# Fitting a minibinder between a tryptophan and a proline

A tryptophan on a loop is the most distinctive residue of this site, offering a broad aromatic face beside a patch of greasy strand residues and a cluster of polar ones. It belongs to the target, a pyridoxamine 5'-phosphate oxidase N-terminal domain-containing protein from Corynebacterium. Every structure here, and every gain, loss or tie, was computed rather than measured.

The target sequence: MATLTDPMKEMISQQLPFLATVTDAKTLRPNLGPKRSLRVWDDHTLVYNENTGRQHYENLREGSLAAVAVVDWAELDGYRFIGPAEIHRTGPVWDACLAYAEAHGYAPPKAGVLIHVQQIYTLMIGAHAGELIDSDDPDYRV

The starting minibinder, 77 residues long: SDFDFNFNYKDFDFDDEEISLEDLMNSDDFSDDEKKFYFAAFGAVFGVPPKAFLELVEQADGDFEKLFELVLEYLSS

Predicted structure:
Amino acid sequence: MATLTDPMKEMISQQLPFLATVTDAKTLRPNLGPKRSLRVWDDHTLVYNENTGRQHYENLREGSLAAVAVVDWAELDGYRFIGPAEIHRTGPVWDACLAYAEAHGYAPPKAGVLIHVQQIYTLMIGAHAGELIDSDDPDYRV
Amino acid sequence: SDFDFNFNYKDFDFDDEEISLEDLMNSDDFSDDEKKFYFAAFGAVFGVPPKAFLELVEQADGDFEKLFELVLEYLSS
Repeated sequence: MATLTDPMKEMISQQLPFLATVTDAKTLRPNLGPKRSLRVWDDHTLVYNENTGRQHYENLREGSLAAVAVVDWAELDGYRFIGPAEIHRTGPVWDACLAYAEAHGYAPPKAGVLIHVQQIYTLMIGAHAGELIDSDDPDYRV
Repeated sequence: SDFDFNFNYKDFDFDDEEISLEDLMNSDDFSDDEKKFYFAAFGAVFGVPPKAFLELVEQADGDFEKLFELVLEYLSS
């Protein structure tokens, strides 16, 4: 479990987040798209509205980790957040995602998705690019 | 370092769009700057700095299998 710091939360609110998932181990096809609804749920968790129910949703249902990147393109700095997803179609997370859609005049989502952040990496350009900030997940040790 | 990214993502009018890396490499639907932006975002998600990833994309020369091999080699080093 990794902790979102105030600078991380600020960047998530200011930049367009990108979500990536991957198909199963046989195909390993990376899928990417912007998720403007992606936002902080709590100090360890992100949430986004899954509006299409397409490749990201299928990948996550099959056990893909979620990878989220936020980048300040003016400063060439940013973060990458990695963790498992939890899909909600009822309950408080779902209700919050419905309320989010209504507040913005969007159609109802197909699901609300939590991302439980386990690893955080920097994206800073230079000597410290890609450094691990917090990690309890040995799969990201190289 | 001449990684100069002047693309303003506020001009993007796509939310919830999804694209595979292979489809991005072969797409005619994006400007060169939009492609650079998407490639930089793919690199960031892989943990490959934007400049390094764009160099791998250039080396792959439109060949997705080669790009995939180059990324795996980069991440293994």

The binder's second helix lay across the target's Trp73, Phe18, Leu32 and Pro30, while its long N-terminal loop reached the polar cluster around Lys35. A script chose the mutations, and each candidate was compared with the running best, initially the starting design. Mutations always came in groups, so explanations for individual residues are inferences.

## Helix 2 and the surroundings of Trp73

The first candidate combined p.Phe42Leu and p.Ala44Leu. The binder's Phe42 had rested on target Pro30 and Leu32, while Ala44 touched target Leu123 and hydrogen-bonded through its backbone to Arg80. The predicted grip on the target loosened. No reliable pose emerged, leaving no new contacts to inspect, though losing the ring over Pro30 was one possible cause.

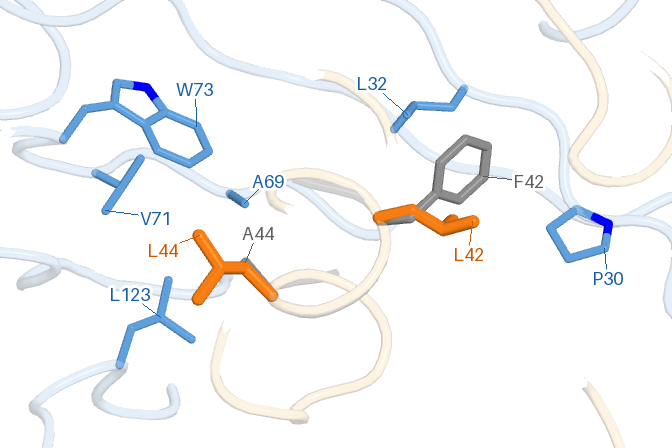
Binder mutations p.Ala44Leu and p.Phe42Leu near target Pro30, Leu32, Trp73 and Leu123, with old side chains gray, new ones orange and target residues blue. Throughout, dashed lines are the polar contacts of just the one model drawn; the text goes by what most predictions agree on, which may be fewer bonds.

Next came p.Phe3Leu and p.Phe5Trp, replacing loop residues that lay against target Leu76 and Trp73, respectively. The prediction came out about level with the running best, which stayed in place. Leu3 found no lasting partner and Trp5 only grazed those target residues, suggesting that close packing at this end of the chain contributed little.

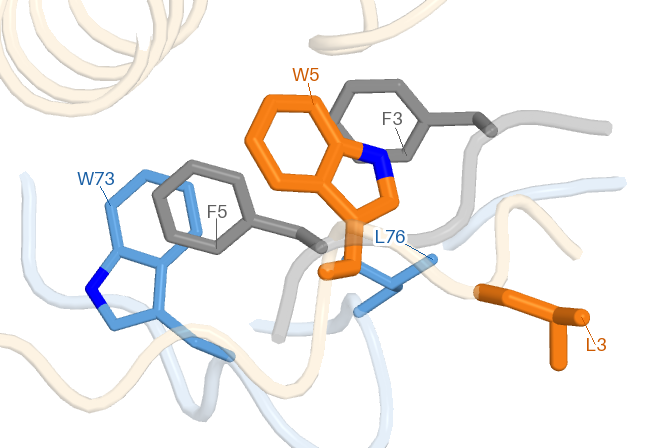
Binder mutations p.Phe5Trp and p.Phe3Leu beside target Trp73 and Leu76.

Another candidate paired p.Ala41Met with p.Glu65Asp. Ala41 had touched target Phe18 and Leu32, whereas Glu65, on helix 4, had no consistent contact. The pair was predicted to make the binder bind better, and both were carried forward. Met41 reached across target Phe18, Val71 and Trp73, and Asp65 formed a salt bridge with target Arg29. A long, flexible, nonpolar side chain plausibly filled space that alanine had left empty, although the salt bridge may also have helped.

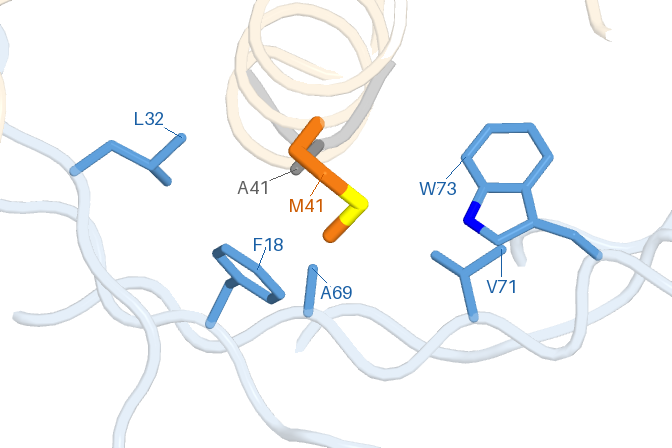
Binder mutation p.Ala41Met among target Phe18, Leu32, Val71 and Trp73.

The mutations p.Glu17Asn, p.Met41Ile and p.Ala44Tyr followed. Glu17 had skimmed target Leu32, Gly33 and Pro34, Met41 held its new hydrophobic patch, and Ala44 touched target Leu123. In modelled binding, this variant underperformed the running best. Asn17 settled on target Pro34 and Tyr44 spread over Val71, Trp73 and Leu123, while Ile41 traded Val71 for Leu32. The shorter, branched isoleucine may have fitted less well, but the contacts gave no clear explanation.

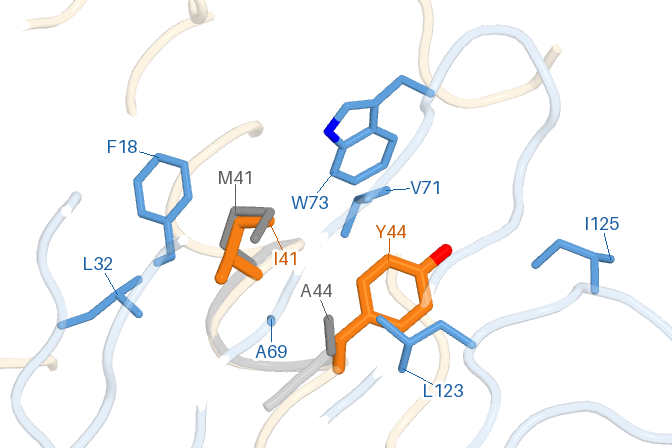
Binder mutations p.Met41Ile and p.Ala44Tyr near target Phe18, Val71, Trp73 and Leu123.

## The edges of the hydrophobic patch

One candidate brought together p.Asp16Phe, p.Ala40Arg and p.Gly47Met. Asp16 and Gly47 had only brushed target Thr52 and Arg80, respectively, and Ala40 sat against Trp73. The set was classed as sharply reducing predicted affinity, and the binder had no dependable placement. All three side chains grew considerably, so crowding was plausible, as was a poor match between phenylalanine and its polar surroundings.

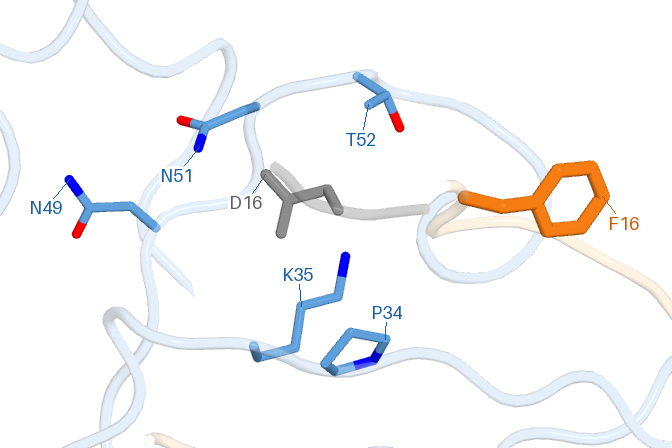
Binder mutation p.Asp16Phe, laid onto the earlier design's pose, near target Lys35, Asn51 and Thr52.

Then came p.Phe5Leu, p.Glu22Asp and p.Phe46Leu. The old residues had, in turn, leaned on target Trp73, formed a salt bridge with Arg29 and covered Pro30. The computed grip slackened. Leu5 still met Trp73, but Asp22 scarcely reached Arg29, and Leu46 left Pro30 for a glancing contact with target Arg80. Shortening the side chains at 22 and 46 probably cost useful reach.

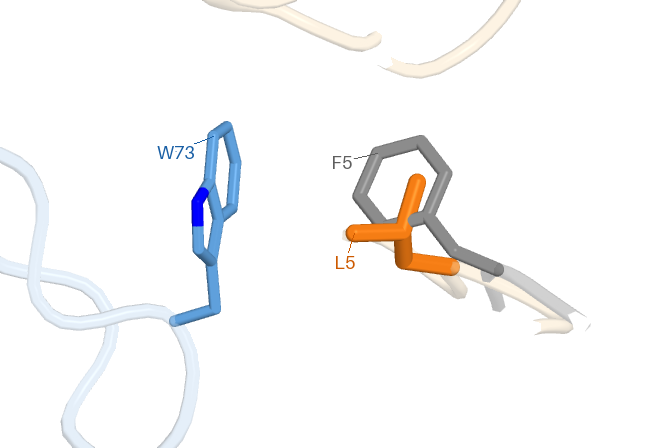
Binder mutation p.Phe5Leu next to target Trp73.

The next pair was p.Tyr9Leu and p.Val45Gln. Tyr9 had lain on target Trp73, while Val45 pressed on target Ala20 and Leu32 and made a backbone hydrogen bond to Arg80. Against the running best, the prediction was far worse, with no trustworthy pose. Glutamine may have been too long and polar for that snug, greasy spot, though losing the tyrosine could have mattered too.

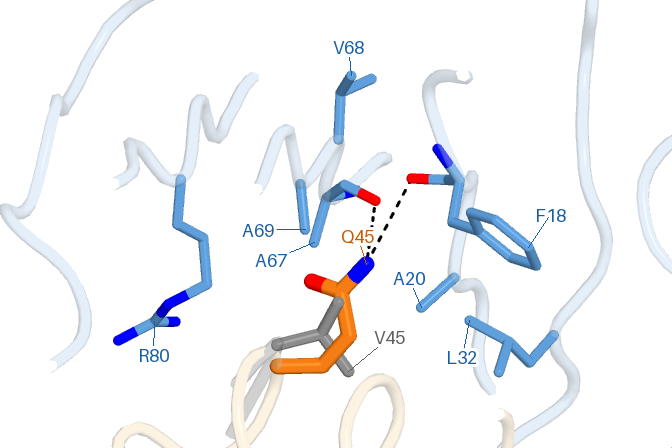
Binder mutation p.Val45Gln facing target Ala20, Leu32, Ala67, Ala69 and Arg80.

Val45, still against target Ala20 and Leu32, changed again when p.Val45Ala arrived with p.Glu58Asp. Glu58, on helix 3, had no regular target partner. These mutations improved predicted binding and joined the running best. Ala45 touched its surroundings only lightly and Asp58 stayed clear of the target, but the binder's Phe46 gained target Ala20 and Val22. A smaller residue at 45 may have let the neighbouring ring settle onto the strand.

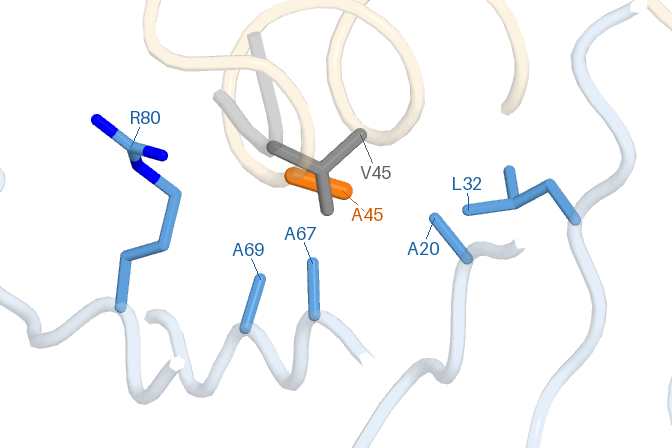
Binder mutation p.Val45Ala over target Ala20, Leu32, Ala67, Ala69 and Arg80.

## Around Pro30 and across helix 2

The following candidate carried p.Met41Gln, p.Phe46Lys and p.Phe68Asp. Met41 had covered target Phe18, Val71 and Trp73, Phe46 lay on Ala20, Val22 and Pro30, and Phe68 grazed Leu28 and Pro30. Its expected binding fell far short of the running best. No convincing pose was found. Polar and charged groups are costly to bury, which probably made them poor partners for these nonpolar surfaces.

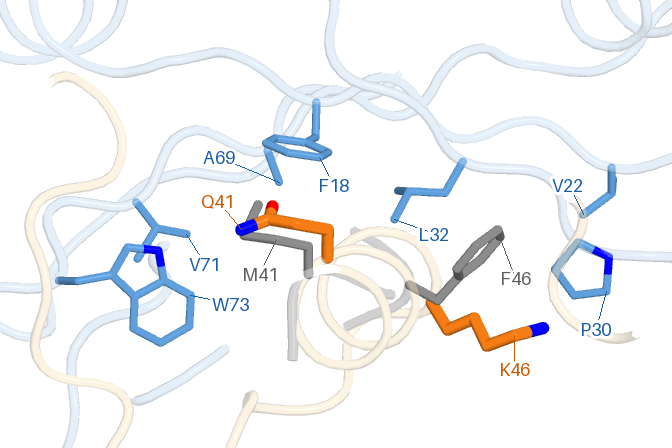
Binder mutations p.Met41Gln and p.Phe46Lys, laid onto the earlier design's pose, near target Phe18, Val22, Pro30 and Trp73.

Two earlier mutations met in p.Phe42Leu and p.Phe46Leu. Both rings had touched target Pro30, with Phe42 also on Asn31 and Leu32, and Phe46 on Ala20 and Val22. The combination was predicted to reduce affinity. Leu42 kept only target Leu32, and Leu46 merely brushed Arg80. Hydrophobicity alone seemed insufficient, perhaps because proline packs particularly well against an aromatic face.

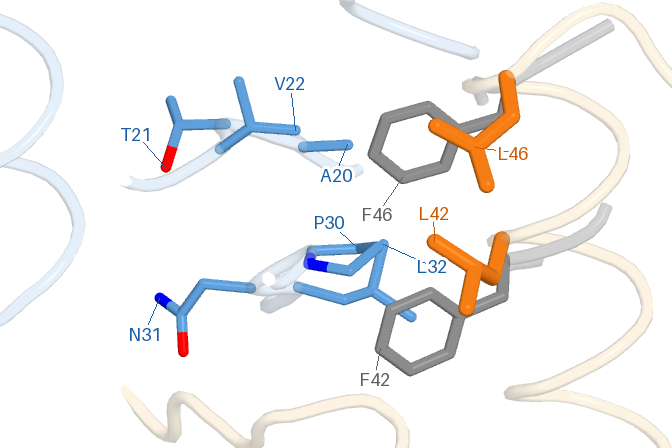
Binder mutations p.Phe42Leu and p.Phe46Leu around target Ala20, Val22, Pro30 and Leu32.

Nearby, p.Leu21Ile was tried with p.Phe64Tyr. Leu21 had nestled against target Pro30 and shared a backbone hydrogen bond with it, while Phe64 rested on target Arg29. The modelled hold on the target weakened. Yet Ile21 kept both interactions, and Tyr64 added Pro30 and a hydrogen bond to the target's Leu28 backbone. The contacts did not explain the loss.

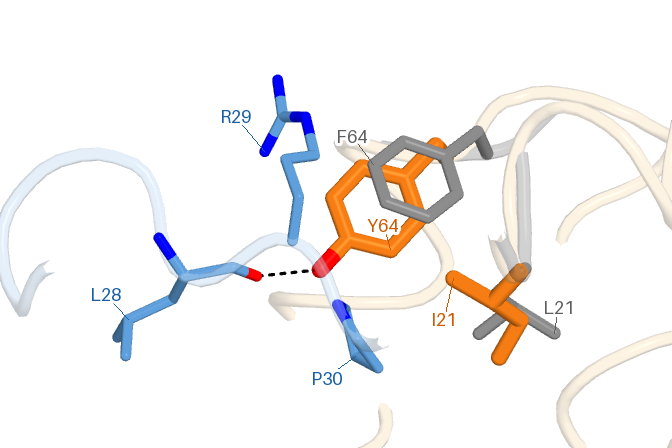
Binder mutations p.Phe64Tyr and p.Leu21Ile beside target Leu28, Arg29 and Pro30.

Another set comprised p.Glu17Arg, p.Met41Leu and p.Asp65Arg. Glu17 had skimmed target Leu32 through Pro34, Met41 spanned Phe18, Val71 and Trp73, and Asp65 by now only grazed Arg29. The forecast was much poorer than for the running best, and the pose was uncertain. Arginine at 65 could have repelled target Arg29, and branched leucine may have lacked methionine's reach.

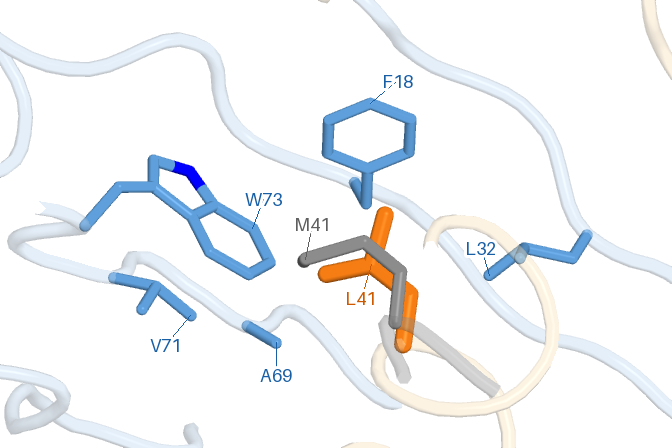
Binder mutation p.Met41Leu among target Phe18, Leu32, Val71 and Trp73.

The mutation p.Phe46Leu then returned alongside p.Phe64Gln, replacing the ring on target Ala20, Val22 and Pro30 and the ring on Arg29. Together they made predicted binding far worse. Leu46 retained only Pro30, and Gln64 had no stable contact. Both flanks of the target's proline thus lost aromatic cover, a likely reason for the drop.

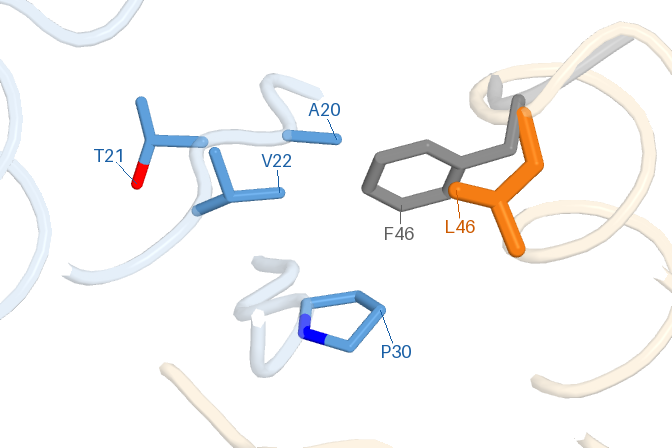
Binder mutation p.Phe46Leu near target Ala20, Thr21, Val22 and Pro30.

## The polar cluster and the binder's loop

One candidate joined p.Glu18Phe to p.Phe37Met. The binder's Glu18 had formed a salt bridge with target Lys35 and hydrogen bonds to Asn31, Thr52 and the backbones of Gln55 and His56, despite the like charge of Glu50 nearby. Phe37 lay on target Phe18 and Trp73. Computed binding trailed the running best by a wide margin, without a credible pose. Phenylalanine could supply none of the glutamate's polar bonds, although the ring lost at 37 may have shared the blame.

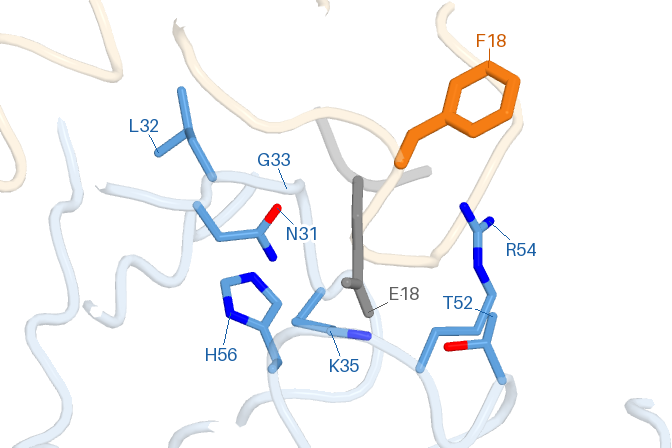
Binder mutation p.Glu18Phe amid target Asn31, Lys35, Thr52 and His56.

Next were p.Phe5Tyr and p.Ile19Gln. Phe5 had touched target Trp73, and Ile19 made a backbone hydrogen bond with target Leu32. The pair was classed as lowering predicted affinity. Gln19 preserved that bond, and Tyr5 extended to target Leu76 and Ile125. Elsewhere, the binder's Phe3 lost Trp73 and Tyr38 lost target Phe18, while Phe7 and Phe14 gained contacts. This reshuffling offered no clear cause.

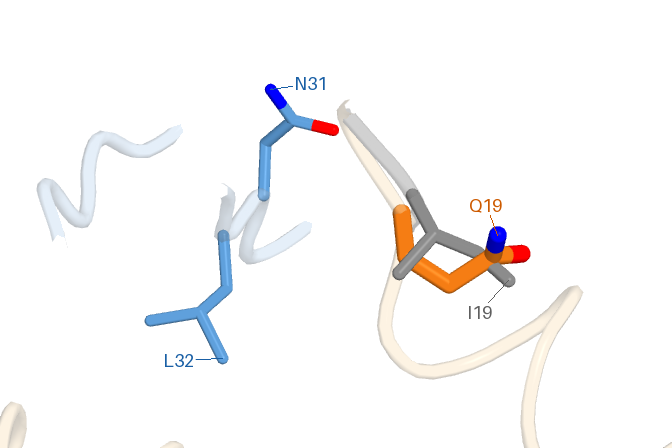
Binder mutation p.Ile19Gln alongside target Asn31 and Leu32.

## Helices 2 and 4

The mutations p.Phe37Tyr, p.Phe64Leu and p.Asp65Asn came together. Phe37 had packed against target Phe18 and Trp73, Phe64 lay on Arg29, and Asp65 brushed that same arginine. The predicted grip loosened. Tyr37 kept its partners, but neither Leu64 nor Asn65 held on to the target. Arginine favors aromatic faces and negative charges, so removing both was a plausible cause.

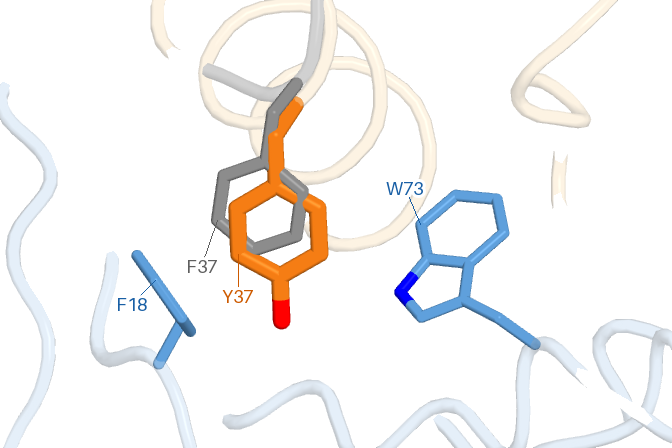
Binder mutation p.Phe37Tyr against target Phe18 and Trp73.

A further candidate combined p.Ala40Ser, p.Ala44Leu and p.Phe68Met. Ala40 had touched target Trp73, Ala44 met Leu123, and Phe68 only grazed Leu28 and Pro30. The prediction beat the running best, and all three were kept. Ser40 eased away from Trp73, while Leu44 bridged Trp73 and Leu123 and made a backbone hydrogen bond to target Arg80. Met68 settled onto Leu28 and Pro30, and the binder's Leu72 also reached Leu28. Fuller packing at both ends of the patch probably helped. Leu44 had also appeared in the first candidate, so that loss may have reflected p.Phe42Leu or the different background.

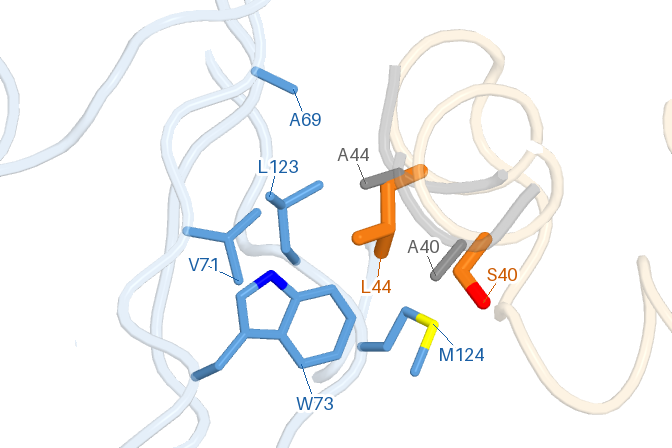
Binder mutations p.Ala44Leu and p.Ala40Ser near target Val71, Trp73 and Leu123.

## The whole interface

That candidate was the best overall, with a confidently modelled interface and far better predicted binding than the start. It carried p.Ala40Ser, p.Ala41Met, p.Ala44Leu, p.Val45Ala, p.Glu58Asp, p.Glu65Asp and p.Phe68Met.

Its sequence: SDFDFNFNYKDFDFDDEEISLEDLMNSDDFSDDEKKFYFSMFGLAFGVPPKAFLELVDQADGDFDKLMELVLEYLSS

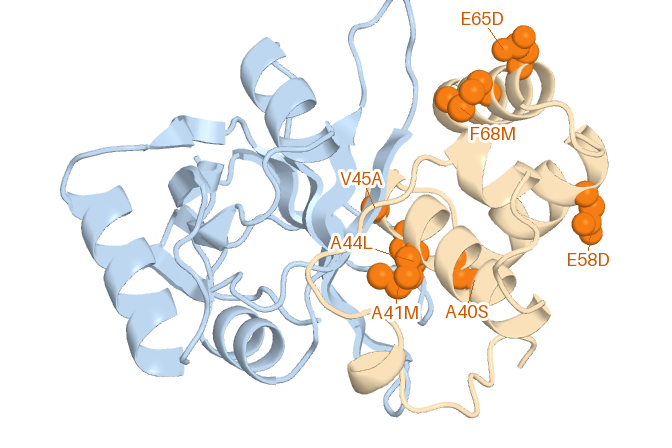
The final complex, with the target pale blue, the binder pale orange and side chains that differ from the start as orange spheres.

The predictions favored well-fitted nonpolar cover for the target's Phe18, Val71, Trp73 and Leu123: phenylalanine at binder position 37, flexible methionine at 41 and leucine at 44, with small alanine at 45. Around target Leu28, Arg29 and Pro30, they favored phenylalanines at 42, 46 and 64, leucine at 21 and methionine at 68. The preferred polar anchors were the binder's Glu18 at target Lys35 and Glu22 at target Arg29, supported by backbone hydrogen bonds from binder positions 19 and 21.

With the caveat that no mutation was tested alone, the predictions argued against polar residues at 41, 45 and 46, branched replacements for Met41, leucine in place of the rings around Pro30, positive charge near Arg29, and removal of the carboxylate at 18.